User: A lone tyrosine stands among the histidines and phenylalanines of a site on RimI, the ribosomal protein S18 acetylase from Propionibacteriaceae. I have a 93-residue minibinder for that site.

Target: MECHVRPARPDEAAAVAELASATFPLACPADMGEDDIRDYSEGHLTESHFAAHLADPDADVLVCDGDGLVGYALVFHGEGARPSPEFGVTAAPASFLSKCYVRPDAHGSGVAKRLLDAAAATAAARGSTGLWLNVNYENFRAMRFYEKHGWRHTGYTEFKVGQRVHRDPVYEFRLHGADLRGEDSGT

Starting binder: DLLDYIREFLRENPELAEAESDEWRLFLAFAEWLARRNPELARAHDLSPPASSSSASSDDLYRFLYLNGQQGRELYHDFLPILKAFRRERAAQ

Computed backbone of the complex, before any changes:
């Protein structure tokens, strides 16, 4: 199925929230509790959240529109996207790729790559010199995917589970004008 | 729910929300307010404020959020659009 990546419309907040709630559990570690997954979705992946992001001039909500919405990305720009110095991100200004999720029946179809390309294009249009993201430390497939598509490992974020500190790797994608023209044929 | 607390904070502190241009300082003020309003919830999200938030720089809060990991970072990113929506609605009045 072919799909087109575009900005979500403001009237699509409910559709994006449904897509986010359907795709988030598929990215969670297998041992994450169902109550925790539901609590996160009900607390952070609601129509109200996406309506706020769609109205935020410093955010882009991107969708891949095929036979319905099959994937989405959430990108933050500006001061709210600024990484901590410890993350090793060198781009300034940098955009933050907060979420990038694809329905399972669209996996392997290039949707995630198209969403990454669109995220890079919108970051460049906003004047950013790069993007950054973090990946769960057990999600080796995602790490390989980002490395394959030109993202570089630069450092770590930290989070706690009880008294233990865990680190999620941080990746950076540097933006250059020639890299983002998106044409091999030029004109 | 935690986003309702953000809305409550902004409604109780509208002049601060409109006057303070440093969004990190507003988030720190929210974290301190939440620690008084519902300390169990604040601890659950690792929102332990510094000893004095009035002297904290925006860089210190930024480092605090990211050193406390994903929960703090996600809450800050949820806080921003609610703040911006609040400001937009009040500007339209």
């Amino acid at each position: 199925m072919e799909c087109h990546v575009r900005p979500a419309r403001p009237d699509e907040a409910a559709a994006v929230a449904e897509l986010a709630s359907a795709t988030f559990p598929l990215a969670c570690p297998a041992d994450m509790g169902e109550d925790d997954i539901r609590d996160y979705s009900e607390g952070h992946l609601t129509e109200s959240h996406f309506a706020a992001h769609l109205a935020d001039p410093d955010a882009d909500v991107l969708v891949c529109d095929g036979d319905g919405l099959v994937g989405y990305a959430l990108v933050f720009h500006g001061e709210g996207a600024r990484p901590s110095p410890e993350f090793g991100v060198t781009a300034a200004p940098a955009s933050f790729l907060s979420k990038c999720y694809v329905r399972p029946d669209a996996h392997g179809s290039g949707v995630a790559k198209r969403l990454l390309d669109a995220a890079a294009a919108t970051a460049a249009a906003r004047g950013s010199t790069g993007l950054w993201l973090n990946v769960n430390y057990e999600n080796f497939r995602a790490m390989r995917f980002y490395e394959k598509h030109g993202w570089r490992h630069t450092g770590y974020t930290e989070f706690k589970v009880g008294q233990r500190v865990h680190r999620d790797p941080v990746y950076e994608f540097r933006l250059h004008g020639a890299d983002l023209r998106g044409e091999d044929s030029g004109t | 729910d935690l986003l309702d607390y953000i809305r409550e904070f902004l409604r109780e502190n509208p002049e601060l929300a409109e006057a303070e241009s440093d969004e990190w300082r507003l988030f720190l003020a929210f974290a301190e307010w939440l620690a008084r309003r519902n300390p169990e919830l604040a601890r659950a999200h690792d929102l332990s404020p510094p000893a004095s938030s009035s002297s904290a720089s925006s860089d210190d809060l930024y480092r605090f959020l990211y050193l406390n990991g994903q929960q703090g970072r996600e809450l800050y990113h949820d806080f921003l659009p609610i703040l911006k929506a609040f400001r937009r609605e009040r500007a339209a009045q």

How do they fit together?

Reply: Every structure and outcome here is a prediction from a modelled target–binder complex, not a measurement. The binder's sixth helix presents R73, E74, H77, D78, P81 and K84, with E74 meeting that tyrosine, target Y40. Its fifth helix adds Y62, R63 and Y66, and its first adds L3. This design is the baseline until a variant outranks it.

User: The first trial changes the binder with D59→L and Y66→M. What happens?

Reply: It ranks far lower, with no reliable placement on the target. Binder D59 has no steady contact, but Y66 rests against target F87 and W132. A flexible methionine may replace that ring-to-ring packing poorly, though either change could be responsible.

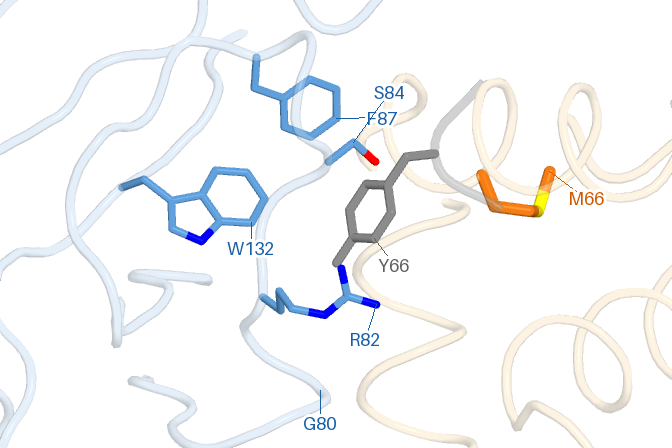
Y66→M near target F87 and W132, with the old side chain gray, the new one orange and target residues blue. These views use one predicted model apiece and draw its polar contacts as dashes; only those that persist from model to model count as bonds in the text.

User: What about R63→K with E74→Y?

Reply: Computed binding goes down sharply, and the pose is uncertain. In the baseline, binder R63 forms a salt bridge with target E86, while E74 lies against target Y40 and hydrogen-bonds to it. Lysine keeps the charge with less reach; tyrosine trades an acid for a bulky ring that may not fit.

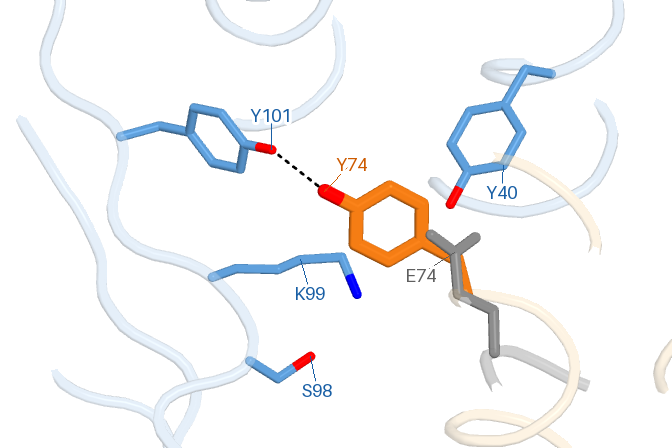
E74→Y beside target Y40, S98, K99 and Y101.

User: And R73→S with Y76→H?

Reply: Predicted affinity decreases greatly. Binder R73 leans on target F96 and hydrogen-bonds to target N134, whereas Y76 only grazes target G80. Serine is probably too short for either of arginine's jobs, but there is no dependable complex to confirm that.

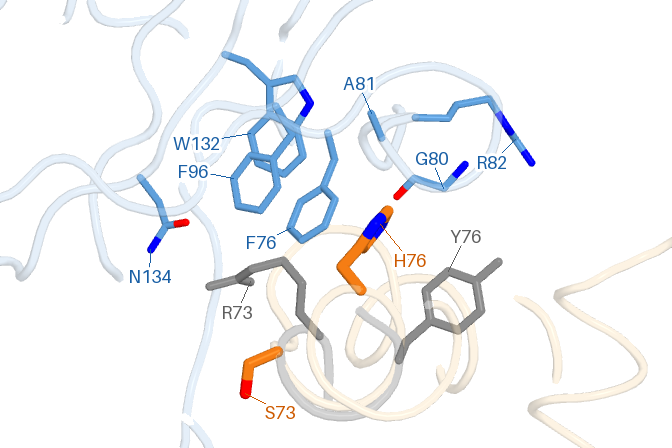
R73→S and Y76→H laid onto the baseline pose, near target G80, F96 and N134.

User: How do L67→K and R88→F fare?

Reply: The pair is far inferior by the score and has no settled pose. Binder L67 merely brushes target E158, as R88 does target A55. Such faint contacts don't explain the loss.

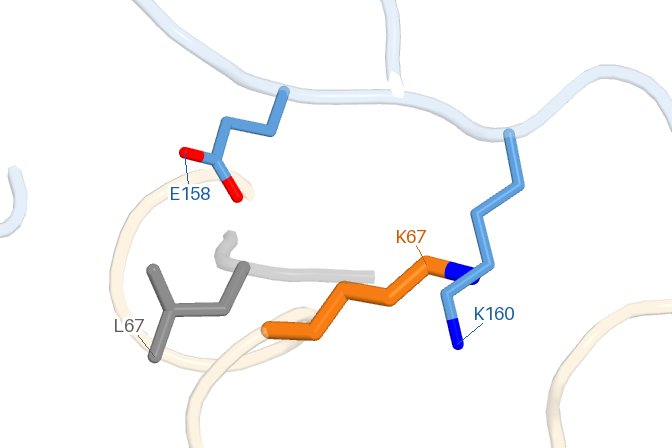
L67→K overlaid on the baseline pose, near target E158 and K160.

User: Suppose the changes are Y62→E and E74→S.

Reply: The modelled interaction gets much weaker, and its geometry is unclear. Binder Y62 covers target R82, P83 and S84, hydrogen-bonding to the backbone of the first two. Glutamate lacks that broad ring, and serine at 74 removes the acid facing target Y40. Either loss could matter.

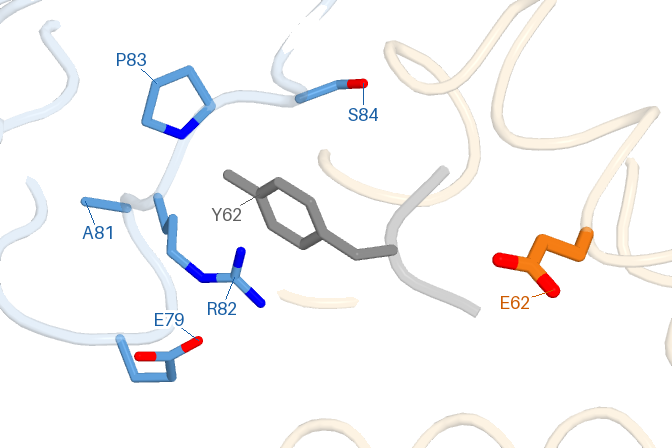
Y62→E on the baseline pose, beside target R82, P83 and S84.

User: What does L67→K do alongside E74→M?

Reply: This variant ranks far lower and cannot be placed with confidence. Methionine could offer target Y40 a packing surface, but not glutamate's hydrogen bond. Binder L67 hardly meets target E158, yet its change to lysine appears in an earlier loss too, so the blame is unresolved.

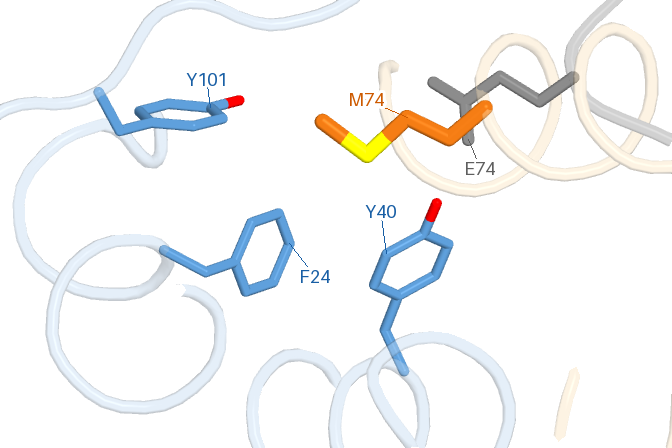
E74→M among target F24, Y40 and Y101.

User: And D59→N, E74→M and D78→E together?

Reply: Computed binding drops steeply, leaving no trustworthy pose. Binder D59 has no regular partner, but E74 bonds to target Y40, and D78 hydrogen-bonds to target H44 while resting on target H49. Besides the missing acid at 74, the extra carbon at 78 may misplace its carboxylate.

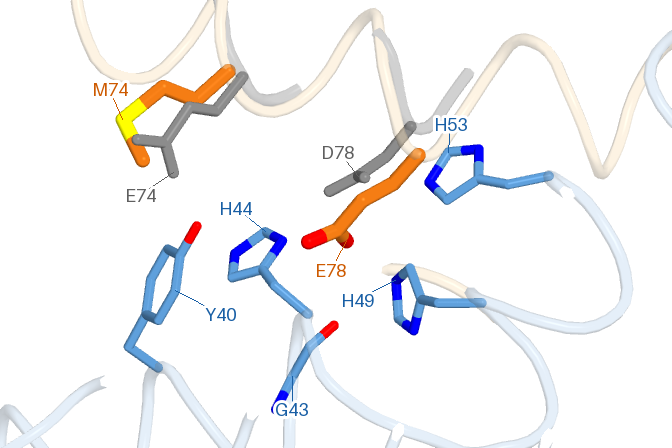
E74→M and D78→E on the baseline pose, near target Y40, H44 and H49.

User: How about L3→Q, D59→N and L67→F?

Reply: Predicted affinity decreases by a wide margin, and the placement is doubtful. Binder L3 sits against target H49, a contact that polar glutamine may serve less well. D59 and L67 offer little direct contact, and the trial doesn't separate the three.

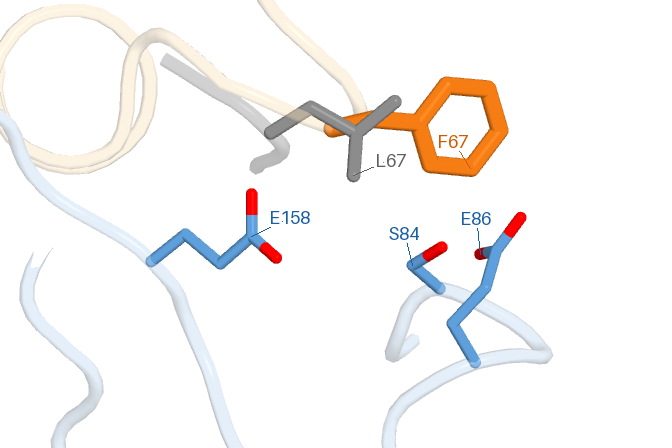
L67→F overlaid on the baseline pose, near target S84, E86 and E158.

User: What comes of P81→L with K84→Y?

Reply: It ranks far below the baseline, without a convincing complex. Binder P81 nestles against target A52, and K84 forms salt bridges with target D56 and D58. Tyrosine cannot complement those loop acids with a positive charge, and leucine may crowd the space that compact proline fills.

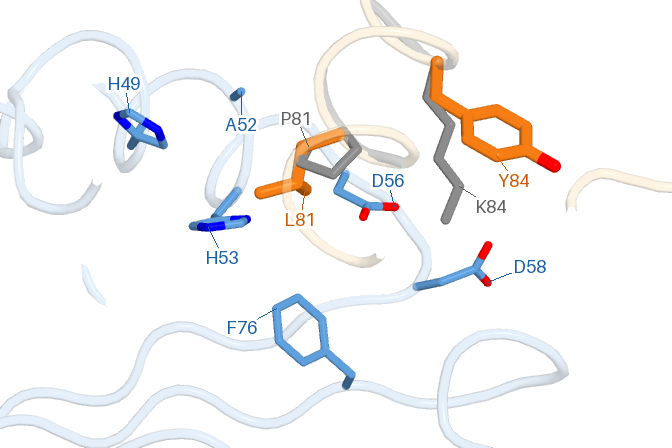
P81→L and K84→Y on the baseline pose, near target A52, D56 and D58.

User: And E74→D with L75→S?

Reply: Computed binding goes up, and both changes enter the baseline. Binder D74 keeps the hydrogen bond and packing with target Y40, adding contact with target H44 and a salt bridge to target K99. S75 lightly touches that same histidine, where leucine had no steady contact. The shorter acid plausibly positions its charge better, though serine may contribute.

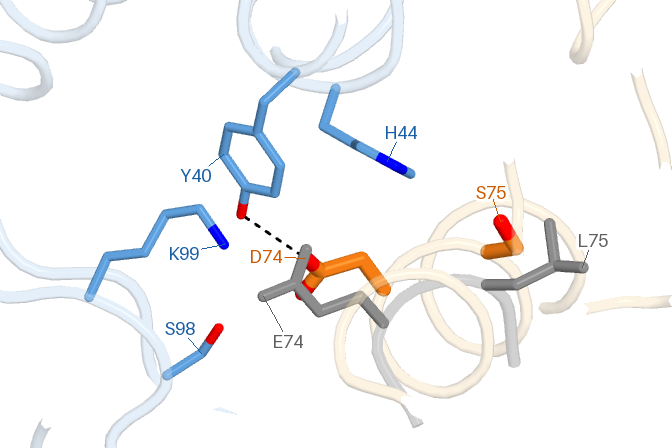
E74→D and L75→S beside target Y40, H44 and K99.

User: From there, what do Q71→S, H77→K and I82→K do?

Reply: The modelled interaction gets far weaker, with no clear pose. Binder Q71 lies on target Y40 and hydrogen-bonds to target H44. Binder H77 fits against target F76, G80 and F96, bonding to the glycine's backbone, while I82 just skims target A52. Serine probably lacks the reach, and lysine the flat shape, to preserve the closer contacts.

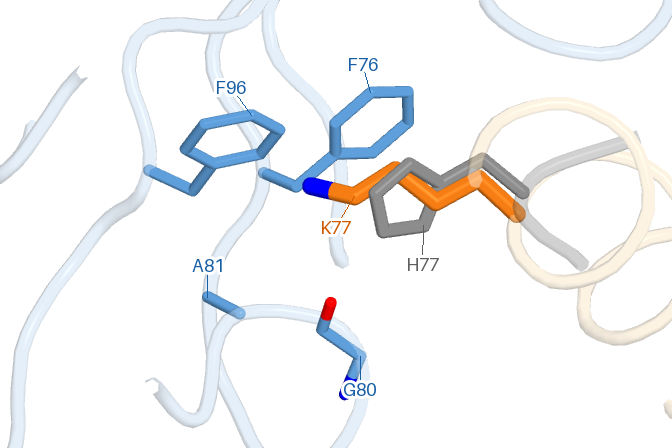
H77→K on the baseline pose, among target F76, G80 and F96.

User: What about N68→F and P81→R?

Reply: By the score, that is greatly inferior, and its placement is unreliable. Binder N68 only grazes target E158, F159 and K160, whereas P81 rests on target A52 and D56. Arginine, like leucine before it, may be too large there, though neither is tested alone.

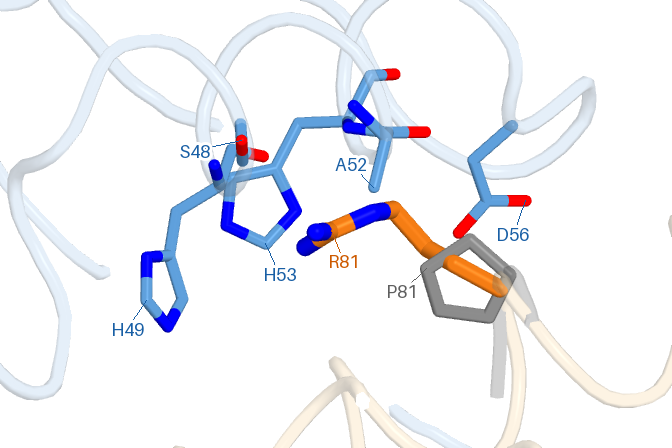
P81→R overlaid on the baseline pose, near target A52, H53 and D56.

User: And N68→D with Q71→F?

Reply: Predicted affinity decreases sharply, and the binder shifts. D68 loses even asparagine's faint contacts. Binder F71 lies against target M32 and Y40 but gives up the hydrogen bond to target H44, suggesting that added hydrophobic contact doesn't repay what is lost. A new acid near target E158 might also hurt.

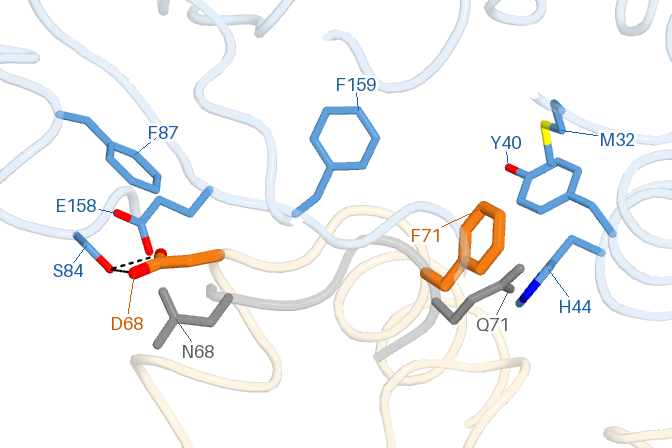
N68→D and Q71→F with target M32, Y40, H44 and E158.

User: How does D74→Q with L80→S compare?

Reply: It ranks much lower and finds no dependable pose. Binder L80 scarcely reaches target G80, but D74 engages target Y40, H44 and K99. Glutamine is longer and neutral, so losing the salt bridge is a likely contributor.

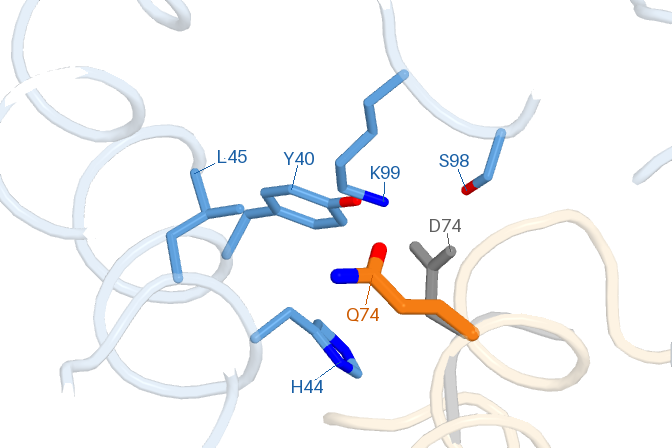
D74→Q on the baseline pose, beside target Y40, H44 and K99.

User: What happens with E23→G, L67→F and Q70→M?

Reply: The modelled interaction gets stronger, so all three carry forward. The pose shifts, and the backbone of binder G23 hydrogen-bonds to target E79, which E23 only brushed. Binder D22 gains a salt bridge to target R82, although it also nears the like charge of target E79, and Q71 settles against target H44.

Binder F67 loses leucine's packing on target F87, and M70 loses glutamine's light touches on target Y40, N134 and F159. Removing an acid beside target E79 may allow a closer approach, but no change is isolated.

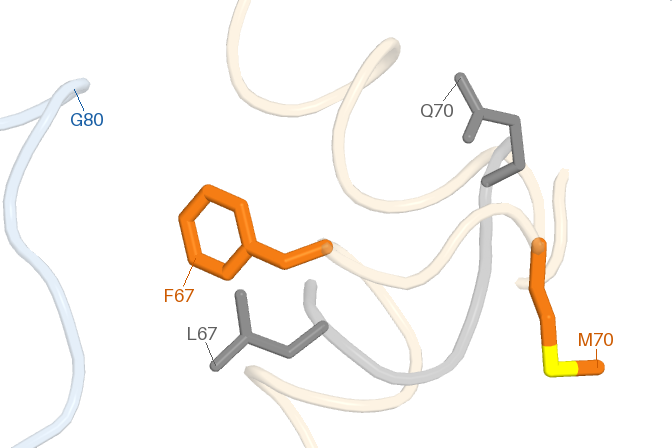
L67→F and Q70→M with target G80, the old binder laid onto the new pose.

User: And Y62→R with F67→L?

Reply: Predicted affinity increases, making this the baseline, with leucine restored at 67. Neither position has a steady target contact before or after. The pose moves again, and binder D22 loses its salt bridge to target R82, while D78 loses a hydrogen bond to target H49. The contacts don't account for the gain.

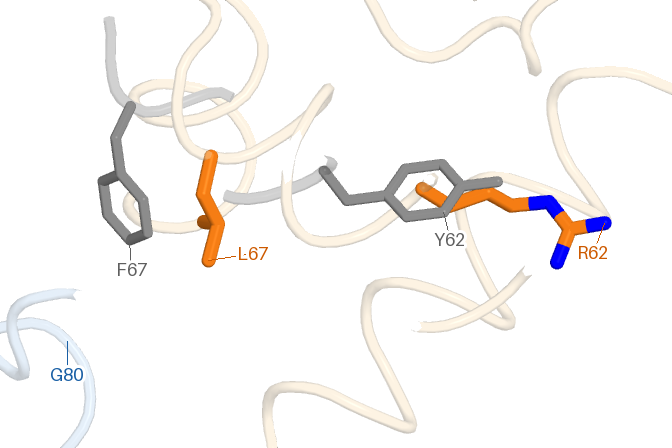
Y62→R and F67→L, with target G80 drawn.

User: What do F64→L, S75→Q and D78→P give?

Reply: Computed binding goes down a long way, and the arrangement is uncertain. Binder F64 lightly touches target E86 and E158, as S75 does target H44. Proline at 78 removes the acid that bonds to target H44 and lies on target H49, and it may also distort the sixth helix.

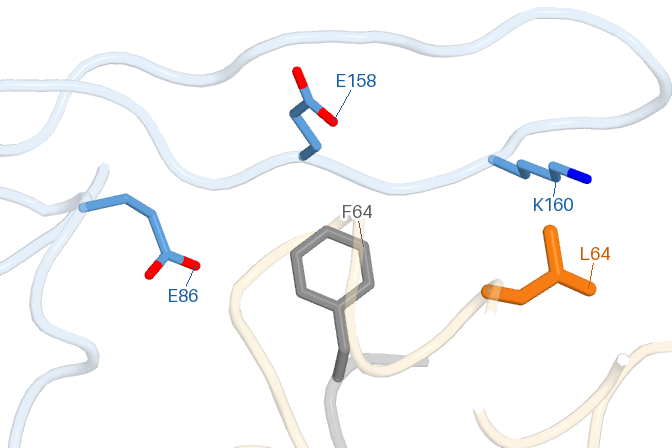
F64→L on the baseline pose, near target E86, E158 and K160.

User: And N68→I with H77→Q?

Reply: That variant ranks far lower, with no reliable pose. Binder N68 now hydrogen-bonds to target T157 and rests on target E158; isoleucine's side chain cannot make that bond. Glutamine at 77 might still bond to target G80, but lacks histidine's ring for target F76 and F96. Both changes could contribute.

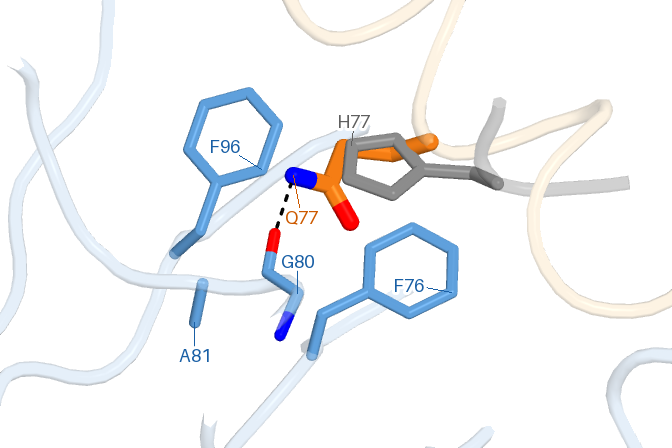
H77→Q among target F76, G80, A81 and F96.

User: Which design is best overall?

Reply: The baseline reached with Y62→R and F67→L. It ranks far above the start, has a confidently predicted interface, and carries the net changes E23→G, Y62→R, Q70→M, E74→D and L75→S.

Final binder: DLLDYIREFLRENPELAEAESDGWRLFLAFAEWLARRNPELARAHDLSPPASSSSASSDDLRRFLYLNGMQGRDSYHDFLPILKAFRRERAAQ

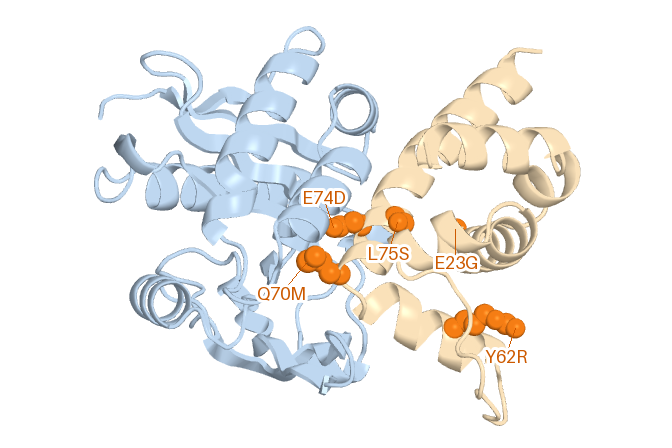
The final complex, with the target pale blue, the binder pale orange and side chains that differ from the start as orange spheres.

User: So what does this target want from a binder?

Reply: The predictions favor an interface carried by the binder's sixth helix, though every trial combines changes, so individual preferences are inferences. At its center is a short acid, D74, meeting target Y40, H44 and K99. On either side, binder Q71 and D78 supply polar groups that hydrogen-bond to target H44. Binder R73 provides the length to span target F96 and N134, and H77 a polar ring for target F76, G80 and F96. Farther along, compact P81 suits target A52, and positive K84 suits target D56 and D58.

Around that core, the favored design sets the binder's hydrophobic L3 against target S48 and H49, and M70 against target Y40. The amide of binder N68 bonds to target T157, binder H45 to target H44, and the backbone of binder G23 and W24 to target E79.

The predictions argue against neutral residues at binder position 74, serine at 73, losing the ring at 77, proline at 78, bulk at 81, losing the charge at 84, and trading the amides at 68 and 71 for hydrophobic side chains.